Target, a DUF721 domain-containing protein from Bacteroidota: MRKSYPQSIDQVVNEYLKALKIDKKLLEIRTANRWDEIIGKKIANATTKIYVEKQKLYVFISSPVIKQELFIIKDGIIKRFNELAGEQLINDIIFK

Starting design, an 85-residue minibinder: SLKELELRLLAAIQEKAEEMAEQLKNAKSLDEIKAVFRKFGMDPDEILRGFDSEEQIKYLVSAITEDLEEAAEEAKEAYAELAAQ

In silico complex, binder last:
Amino acid sequence: MRKSYPQSIDQVVNEYLKALKIDKKLLEIRTANRWDEIIGKKIANATTKIYVEKQKLYVFISSPVIKQELFIIKDGIIKRFNELAGEQLINDIIFK
Amino acid sequence: SLKELELRLLAAIQEKAEEMAEQLKNAKSLDEIKAVFRKFGMDPDEILRGFDSEEQIKYLVSAITEDLEEAAEEAKEAYAELAAQ
């Protein structure tokens, strides 16, 4: 009943911050935390740090050989990441 | 006017994002973190779902806090730009 009436500016701003900042960050972190489901446990164990920023997935890999292999299949990884997230969260991967 | 409404929304976004970020930064316990989310009309059980350790929760809260600070800065910049038109 209450949600069918006009919302205050406070309610609108709170919903805006949740939907566009908090929920998106949650989805980014939850999807990145499932990196082993995307790339397999062997490669996930070689990953030292992973996060999403500005639609780019930053992946820190200690092994140069693994890093080069992942770079070759980058587009496939982007597709799997976004499929797991259920939306287009990333458009690029940065291997460091 | 539409411009006046937009300016009011941008100012409110900046104020609330700054307030929430500050309160999350100052929260010293899980209960305090949950209270901050509730104060802003958000369900802490929904937000914290799947974050089971103190380390995971601190990481999540830090990431949210940084995004809120960015949102405040973006709103401040947008306000200044719109007001100058």
């Amino acid at each position: 009943m209450r949600k069918s009436y006009p919302q205050s500016i406070d309610q609108v701003v709170n919903e805006y911050l949740k939907a566009l900042k908090i929920d998106k960050k949650l989805l980014e972190i939850r999807t990145a935390n499932r990196w082993d489901e995307i790339i397999g446990k062997k490669i996930a164990n070689a990953t030292t740090k992973i996060y999403v920023e500005k639609q780019k997935l930053y992946v820190f890999i200690s092994s140069p050989v693994i890093k080069q292999e992942l770079f070759i299949i980058k587009d496939g990884i982007i597709k799997r990441f976004n499929e797991l997230a259920g939306e287009q969260l990333i458009n690029d991967i940065i291997f460091k | 006017s539409l411009k006046e409404l937009e300016l009011r929304l941008l100012a409110a976004i900046q104020e609330k994002a700054e307030e929430m970020a500050e309160q999350l930064k100052n929260a010293k316990s899980l209960d305090e973190i949950k209270a901050v989310f509730r104060k802003f009309g958000m369900d802490p059980d929904e937000i914290l779902r799947g974050f089971d350790s103190e380390e995971q929760i601190k990481y999540l809260v830090s990431a949210i806090t940084e995004d809120l600070e960015e949102a405040a800065e973006e709103a401040k910049e947008a306000y200044a730009e719109l007001a100058a038109q």

The site is largely helical. The target's V13, Y16, L17, I22, L26 and I29 form a hydrophobic stretch, bordered by charged residues including D10, K18, K21, K25 and R30. The binder meets it with three helices and the loop between helices 2 and 3.

All structures and binding outcomes here are computed, and none is measured. Each candidate makes replacements in the binder and is compared with the baseline, the best design so far.

## Candidate 1: L60E

The binder's L60, on helix 3, rests against the target's L26. Adding L60E should make binding much weaker, so the baseline stays. No reliable bound arrangement emerges. In this background, the glutamate probably gives up hydrophobic contact without enough compensation for its charge.

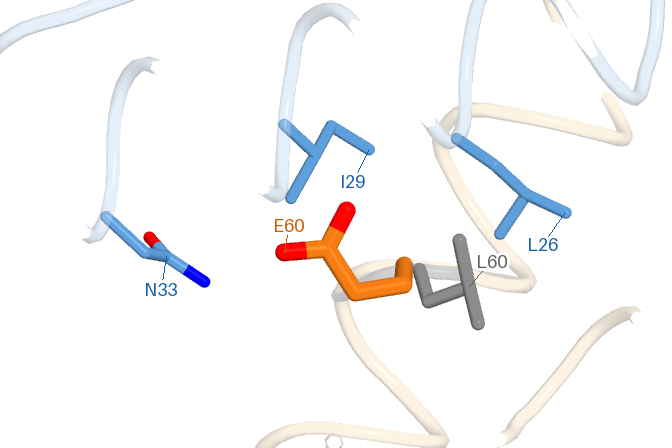
L60E overlaid on the earlier pose, with the old side chain gray, the new one orange and the target's L26, I29 and N33 blue. In every panel, a dashed line is a polar contact in that particular model; the description keeps to bonds found in a majority of the models.

## Candidate 2: L48Q

The binder's loop residue L48 only grazes the target's R30. Against the target, L48Q makes for a worse predicted binder and is dropped. Glutamine is just as marginal at R30, so the contacts do not explain the loss.

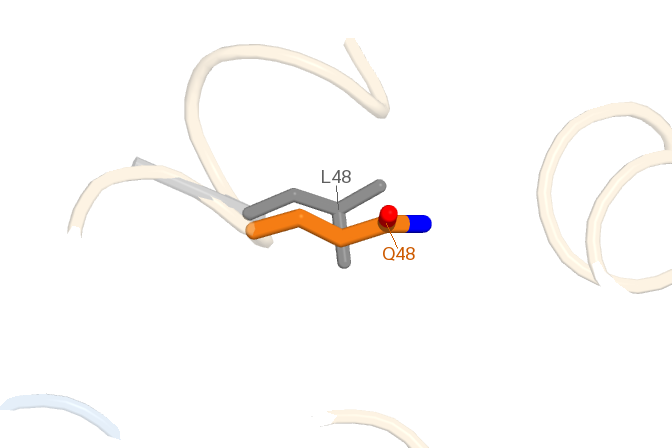
L48Q, with no target residue close enough to draw.

## Candidate 3: M42F/L60E

The binder's M42, in the loop, lies against the target's K18 and I22, while its L60 meets L26. Introducing M42F/L60E sharply decreases predicted affinity, and the binder cannot be placed with confidence. L60E alone already does similar damage, so this says little about M42F.

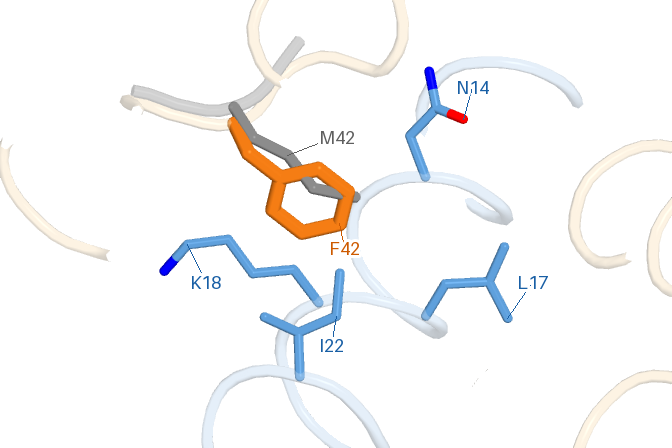
M42F overlaid on the earlier pose, beside the target's N14, L17, K18 and I22.

## Candidate 4: R49L/A71I

The binder's loop residue R49 makes a backbone hydrogen bond to the target's R30, with the two positive charges close together. On helix 3, A71 touches the target's K21. Adding R49L/A71I should weaken binding, and neither is kept.

L49 retains the hydrogen bond and I71 adds contact with the target's L17. However, the binder's A17 loses L17, its I47 loses I22, and its E74 loses a salt bridge to K21. The isoleucine may crowd its neighbours, though the two effects cannot be separated.

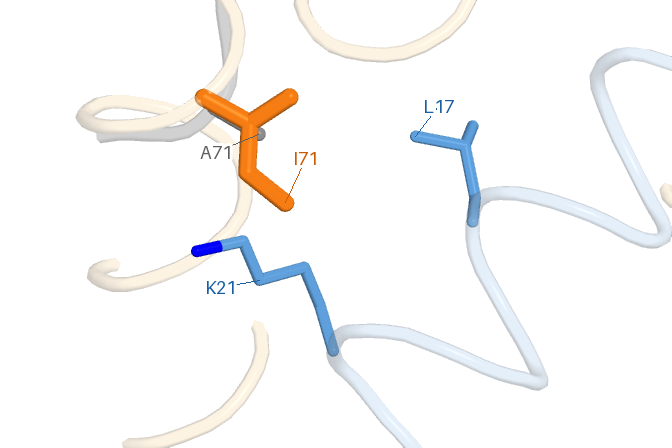
A71I beside the target's L17 and K21.

## Candidate 5: D67S

On helix 3, the binder's D67 forms a salt bridge with the target's K25. D67S makes for a better predicted binder and becomes the baseline.

Serine only brushes the target's K21 and K25, but the packing around it changes. The binder's L68 gains L17 and I22, its I47 trades I22 for K18, and its F51 loses L26. A smaller, neutral residue may let helix 3 settle against the hydrophobic stretch, outweighing the lost salt bridge.

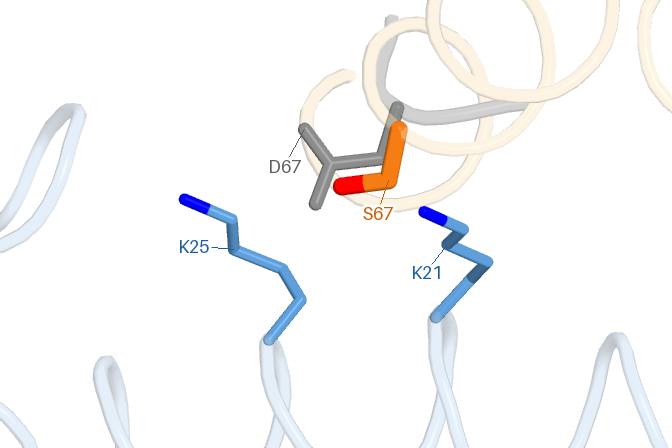
D67S beside the target's K21 and K25.

## Candidate 6: A63L

The binder's A63, on helix 3, sits against the target's K25. Introducing A63L greatly decreases predicted affinity. Leucine reaches the target's I29 as well, but the binder's Y59 loses I29 and its I47 loses K18. The added bulk seems to displace existing packing.

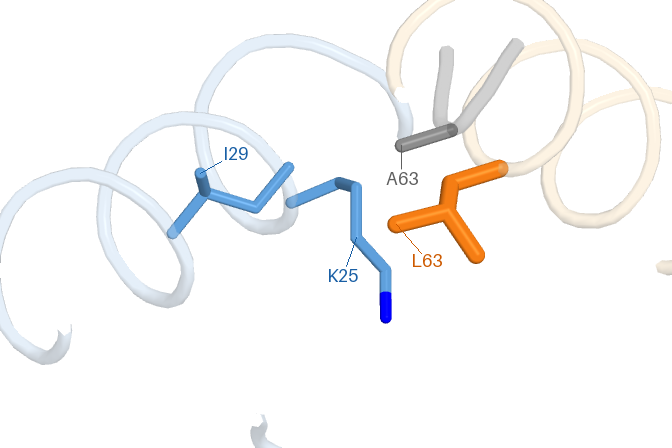
A63L beside the target's K25 and I29.

## Candidate 7: I47F/R49K

Both binder loop residues make backbone hydrogen bonds to the target's R30, and I47 also contacts its K18 and L26. Adding I47F/R49K should make binding far weaker.

Both hydrogen bonds survive, and F47 exchanges K18 for the target's I22. The binder's F51 regains L26 and its S67 bonds to the backbone of K21, while its F40 and L68 lose packing against N14 and L17, respectively. The ring may shift the fit, but neither replacement is tested alone.

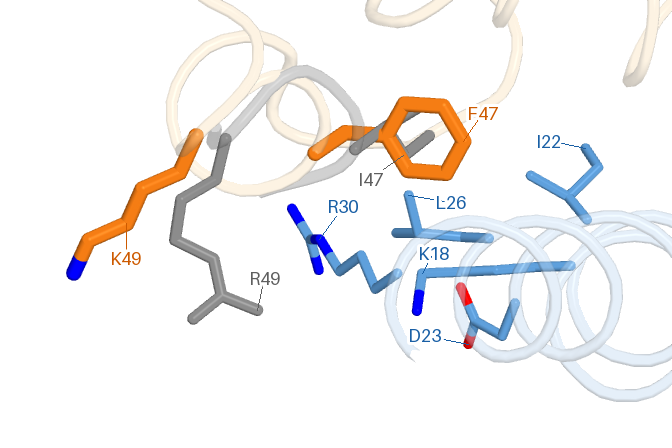
I47F/R49K beside the target's K18, I22, D23, L26 and R30.

## Candidate 8: E69K

The binder's E69, on helix 3, has no lasting contact with the target. E69K makes for an essentially unchanged binder in the prediction and is not carried forward. Lysine finds no steady partner either, which probably explains why the charge reversal is tolerated.

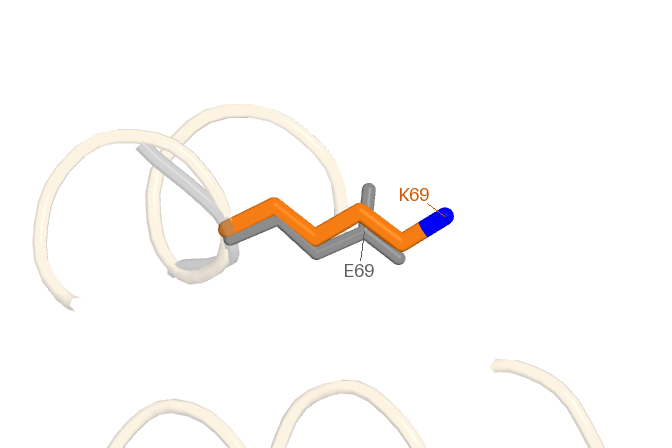
E69K, with no target residue near enough to show.

## Candidate 9: A63V/L68T

On helix 3, A63 touches the target's K25, and L68 covers the target's L17 and I22. Introducing A63V/L68T lowers predicted affinity steeply, leaving no dependable model of the complex. Crowding by valine, loss of the leucine's hydrophobic surface, or two beta-branched residues in one helix could each contribute.

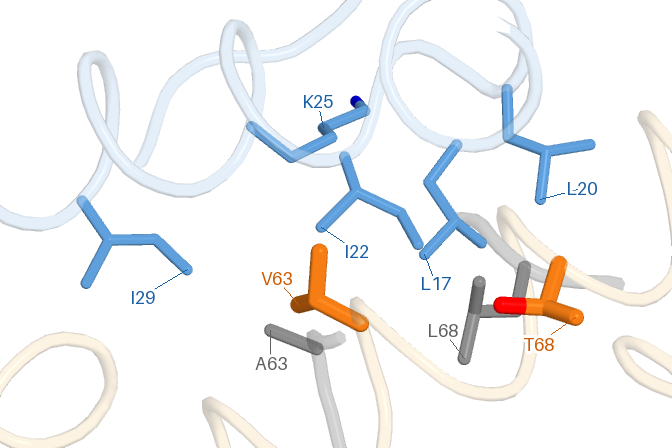
A63V/L68T beside the target's L17, L20, I22, K25 and I29.

## Candidate 10: L48W/L60I

The binder's L48 skims the target's R30, and its L60 rests on L26. Adding L48W/L60I should make binding weaker, so the baseline holds.

Tryptophan remains peripheral, and I60 scarcely reaches the target's L26 and I29. The binder's I64 picks up L26 and its S67 bonds to the backbone of K21, but its E46 loses a backbone hydrogen bond to R30 and its I47 loses K18. Looser packing at position 60 is one possible cause.

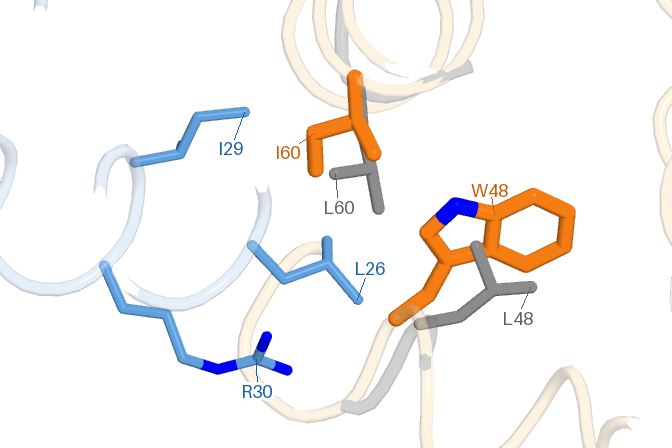
L48W/L60I beside the target's L26, I29 and R30.

## Candidate 11: A17M

The binder's A17, on helix 1, lies against the target's L17. Against the target, A17M makes for a much worse predicted binder. Its placement becomes uncertain, plausibly because methionine is too long for a space that fits a methyl group.

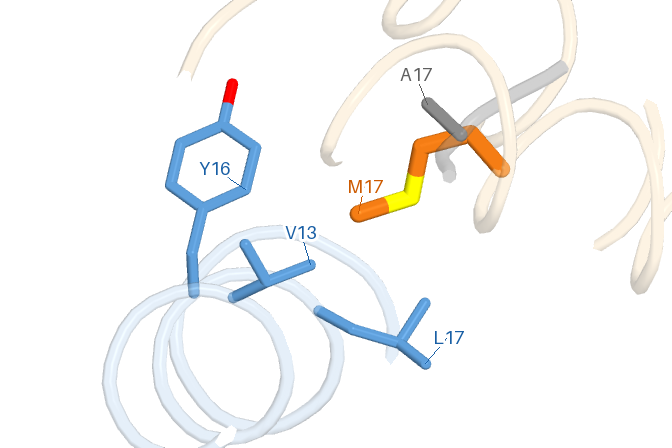
A17M beside the target's V13, Y16 and L17.

## Candidate 12: M20L/L60E

The binder's M20, on helix 1, contacts the target's I22, and its L60 contacts L26. Introducing M20L/L60E increases predicted affinity, and both join D67S in the baseline.

L20 hardly reaches I22. E60 lies along the target's L26 and I29 and forms a salt bridge with R30. The binder's I47 moves from L26 to I22, its I64 gains L26 and its R49 packs against R30, while its F40 loses packing with N14 and its E46 loses the hydrogen bond to R30.

Glutamate can offer its methylene groups to a hydrophobic patch and its charge to an arginine at the edge. Given the heavy predicted cost of L60E in the starting design, that arrangement probably depends on M20L, D67S or both.

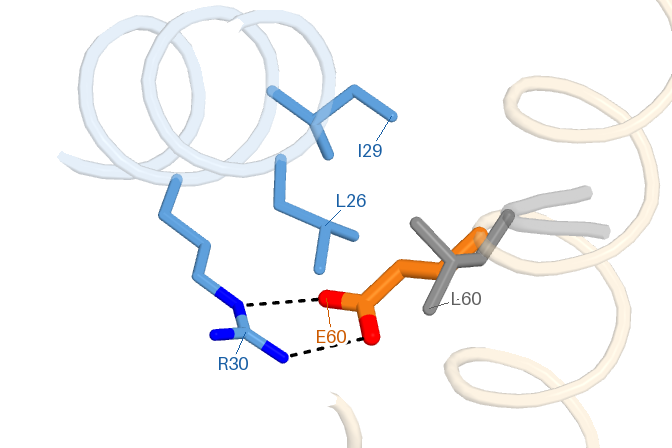
L60E beside the target's L26, I29 and R30.

## Candidate 13: M42F/A75P

The binder's M42 now touches the target's N14, K18 and I22, while A75 on helix 3 has no steady target contact. Adding M42F/A75P should weaken binding greatly, and no convincing bound structure results. Proline may disrupt helix 3, since it cannot donate a backbone hydrogen bond, although this pair does not isolate it.

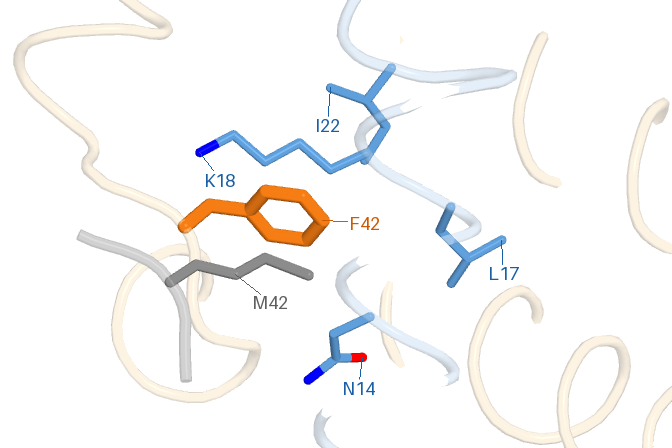
M42F beside the target's N14, L17, K18 and I22.

## Candidate 14: S67D/E74L

On helix 3, S67 hydrogen-bonds to the backbone of the target's K21 and touches its K25, while E74 forms a salt bridge with K21. S67D/E74L makes for a far worse predicted binder, with no trustworthy placement. The pair alters both polar partners of K21, which may unseat this part of the helix.

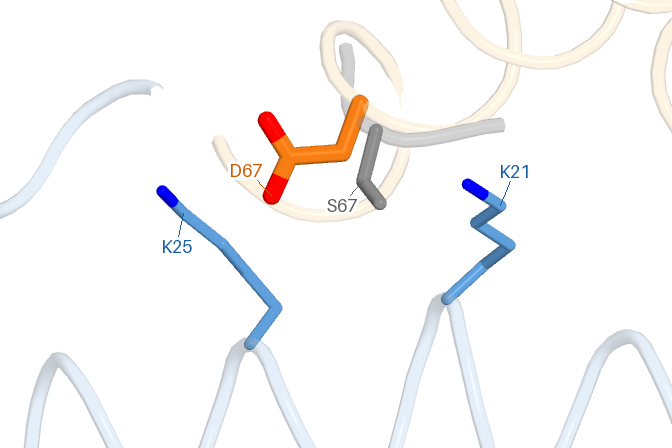
S67D overlaid on the earlier pose, beside the target's K21 and K25.

## Candidate 15: F37I

The binder's F37, on helix 2, makes only glancing contact with the target's I22. Introducing F37I sharply reduces predicted affinity and leaves the complex unresolved. So slight a contact does not explain the loss; the ring may instead support the binder's own core.

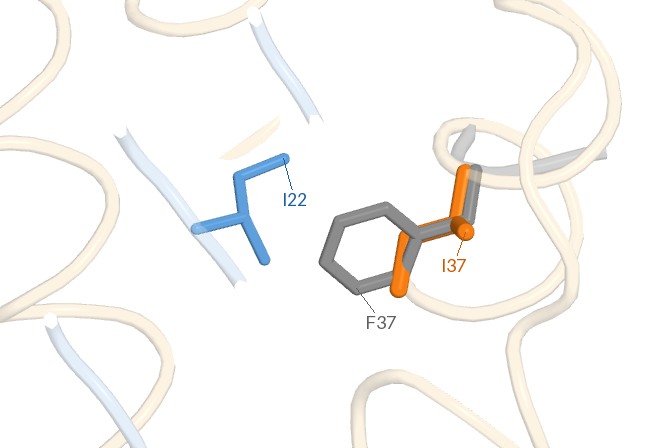
F37I overlaid on the earlier pose, beside the target's I22.

## Candidate 16: L68K

The binder's L68, on helix 3, leans on the target's L17. Adding L68K should make binding much weaker. The bound arrangement is uncertain, probably because a charge suits this hydrophobic spot poorly. The earlier pair containing L68T is consistent with a need for a nonpolar residue.

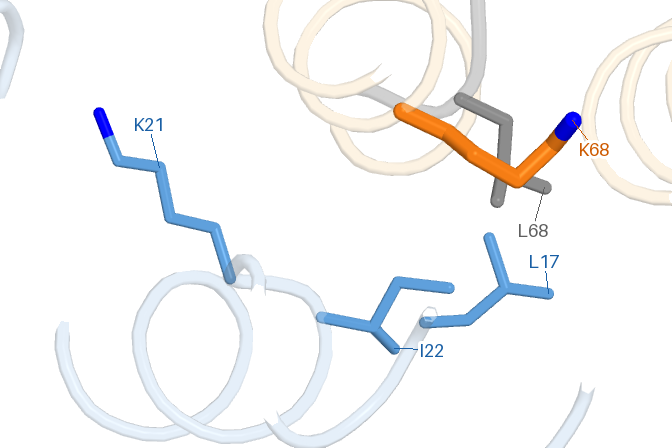
L68K beside the target's L17, K21 and I22.

## Candidate 17: L9I/M42F

The binder's L9, on helix 1, touches the target's I9, and its M42 meets the target's N14, K18 and I22. Against the target, L9I/M42F makes for a better predicted binder and becomes the baseline.

The new isoleucine keeps its contact, and F42 lies against N14 and K18 but not I22. The binder's L5 gains the target's I9, and its K16 gains a hydrogen bond to N14 and contact with L17, which its L68 loses. Helix 1 may sit more snugly, but neither replacement can take the credit alone. The earlier losses with M42F may reflect its partners, L60E and A75P.

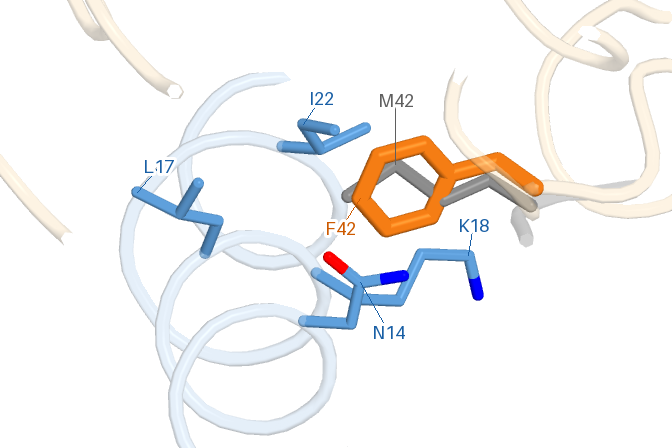
M42F with the target's N14, L17, K18 and I22.

## The resulting design

The best design carries L9I/M20L/M42F/L60E/D67S. It is predicted to bind far better than the start, with a confidently modelled interface.

Its sequence: SLKELELRILAAIQEKAEELAEQLKNAKSLDEIKAVFRKFGFDPDEILRGFDSEEQIKYEVSAITESLEEAAEEAKEAYAELAAQ

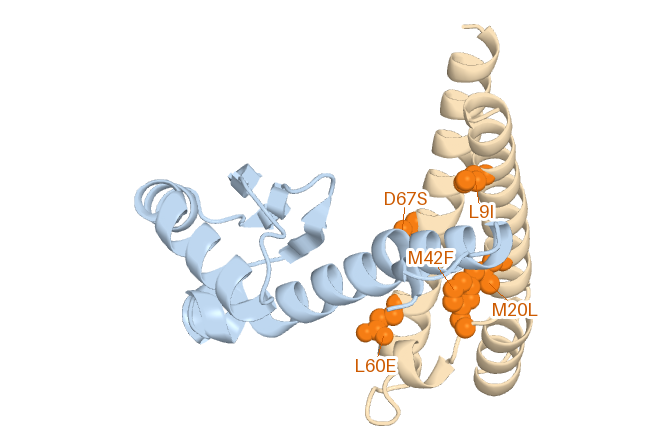
The final complex, with the target pale blue, the binder pale orange and the side chains of L9I/M20L/M42F/L60E/D67S as orange spheres.

## What the target wants

The predictions favor closely fitted nonpolar side chains along the target's helices. Binder positions 5, 9 and 13 cover the target's I9, V13 and Y16, while positions 47, 59 and 64 cover its I22, L26 and I29. Phenylalanine at binder position 42 suits N14 and K18, at least alongside L9I.

Around that surface, they favor complementary polar groups: the binder's K16 with the target's D10 and N14, its E46 with K18, and its S67 and E74 with K21. The target's R30 takes a hydrogen bond from the loop backbone and a salt bridge from E60, though that glutamate is favored only in designs that also carry M20L and D67S.

The predictions also favor alanine at binder positions 17 and 63, and perhaps 71, serine over aspartate at 67, and keeping F37, L48 and L68 despite their limited target contact. They argue against bulk at the small positions, charge at 68 and, less certainly, an aromatic ring at 47 or proline in helix 3.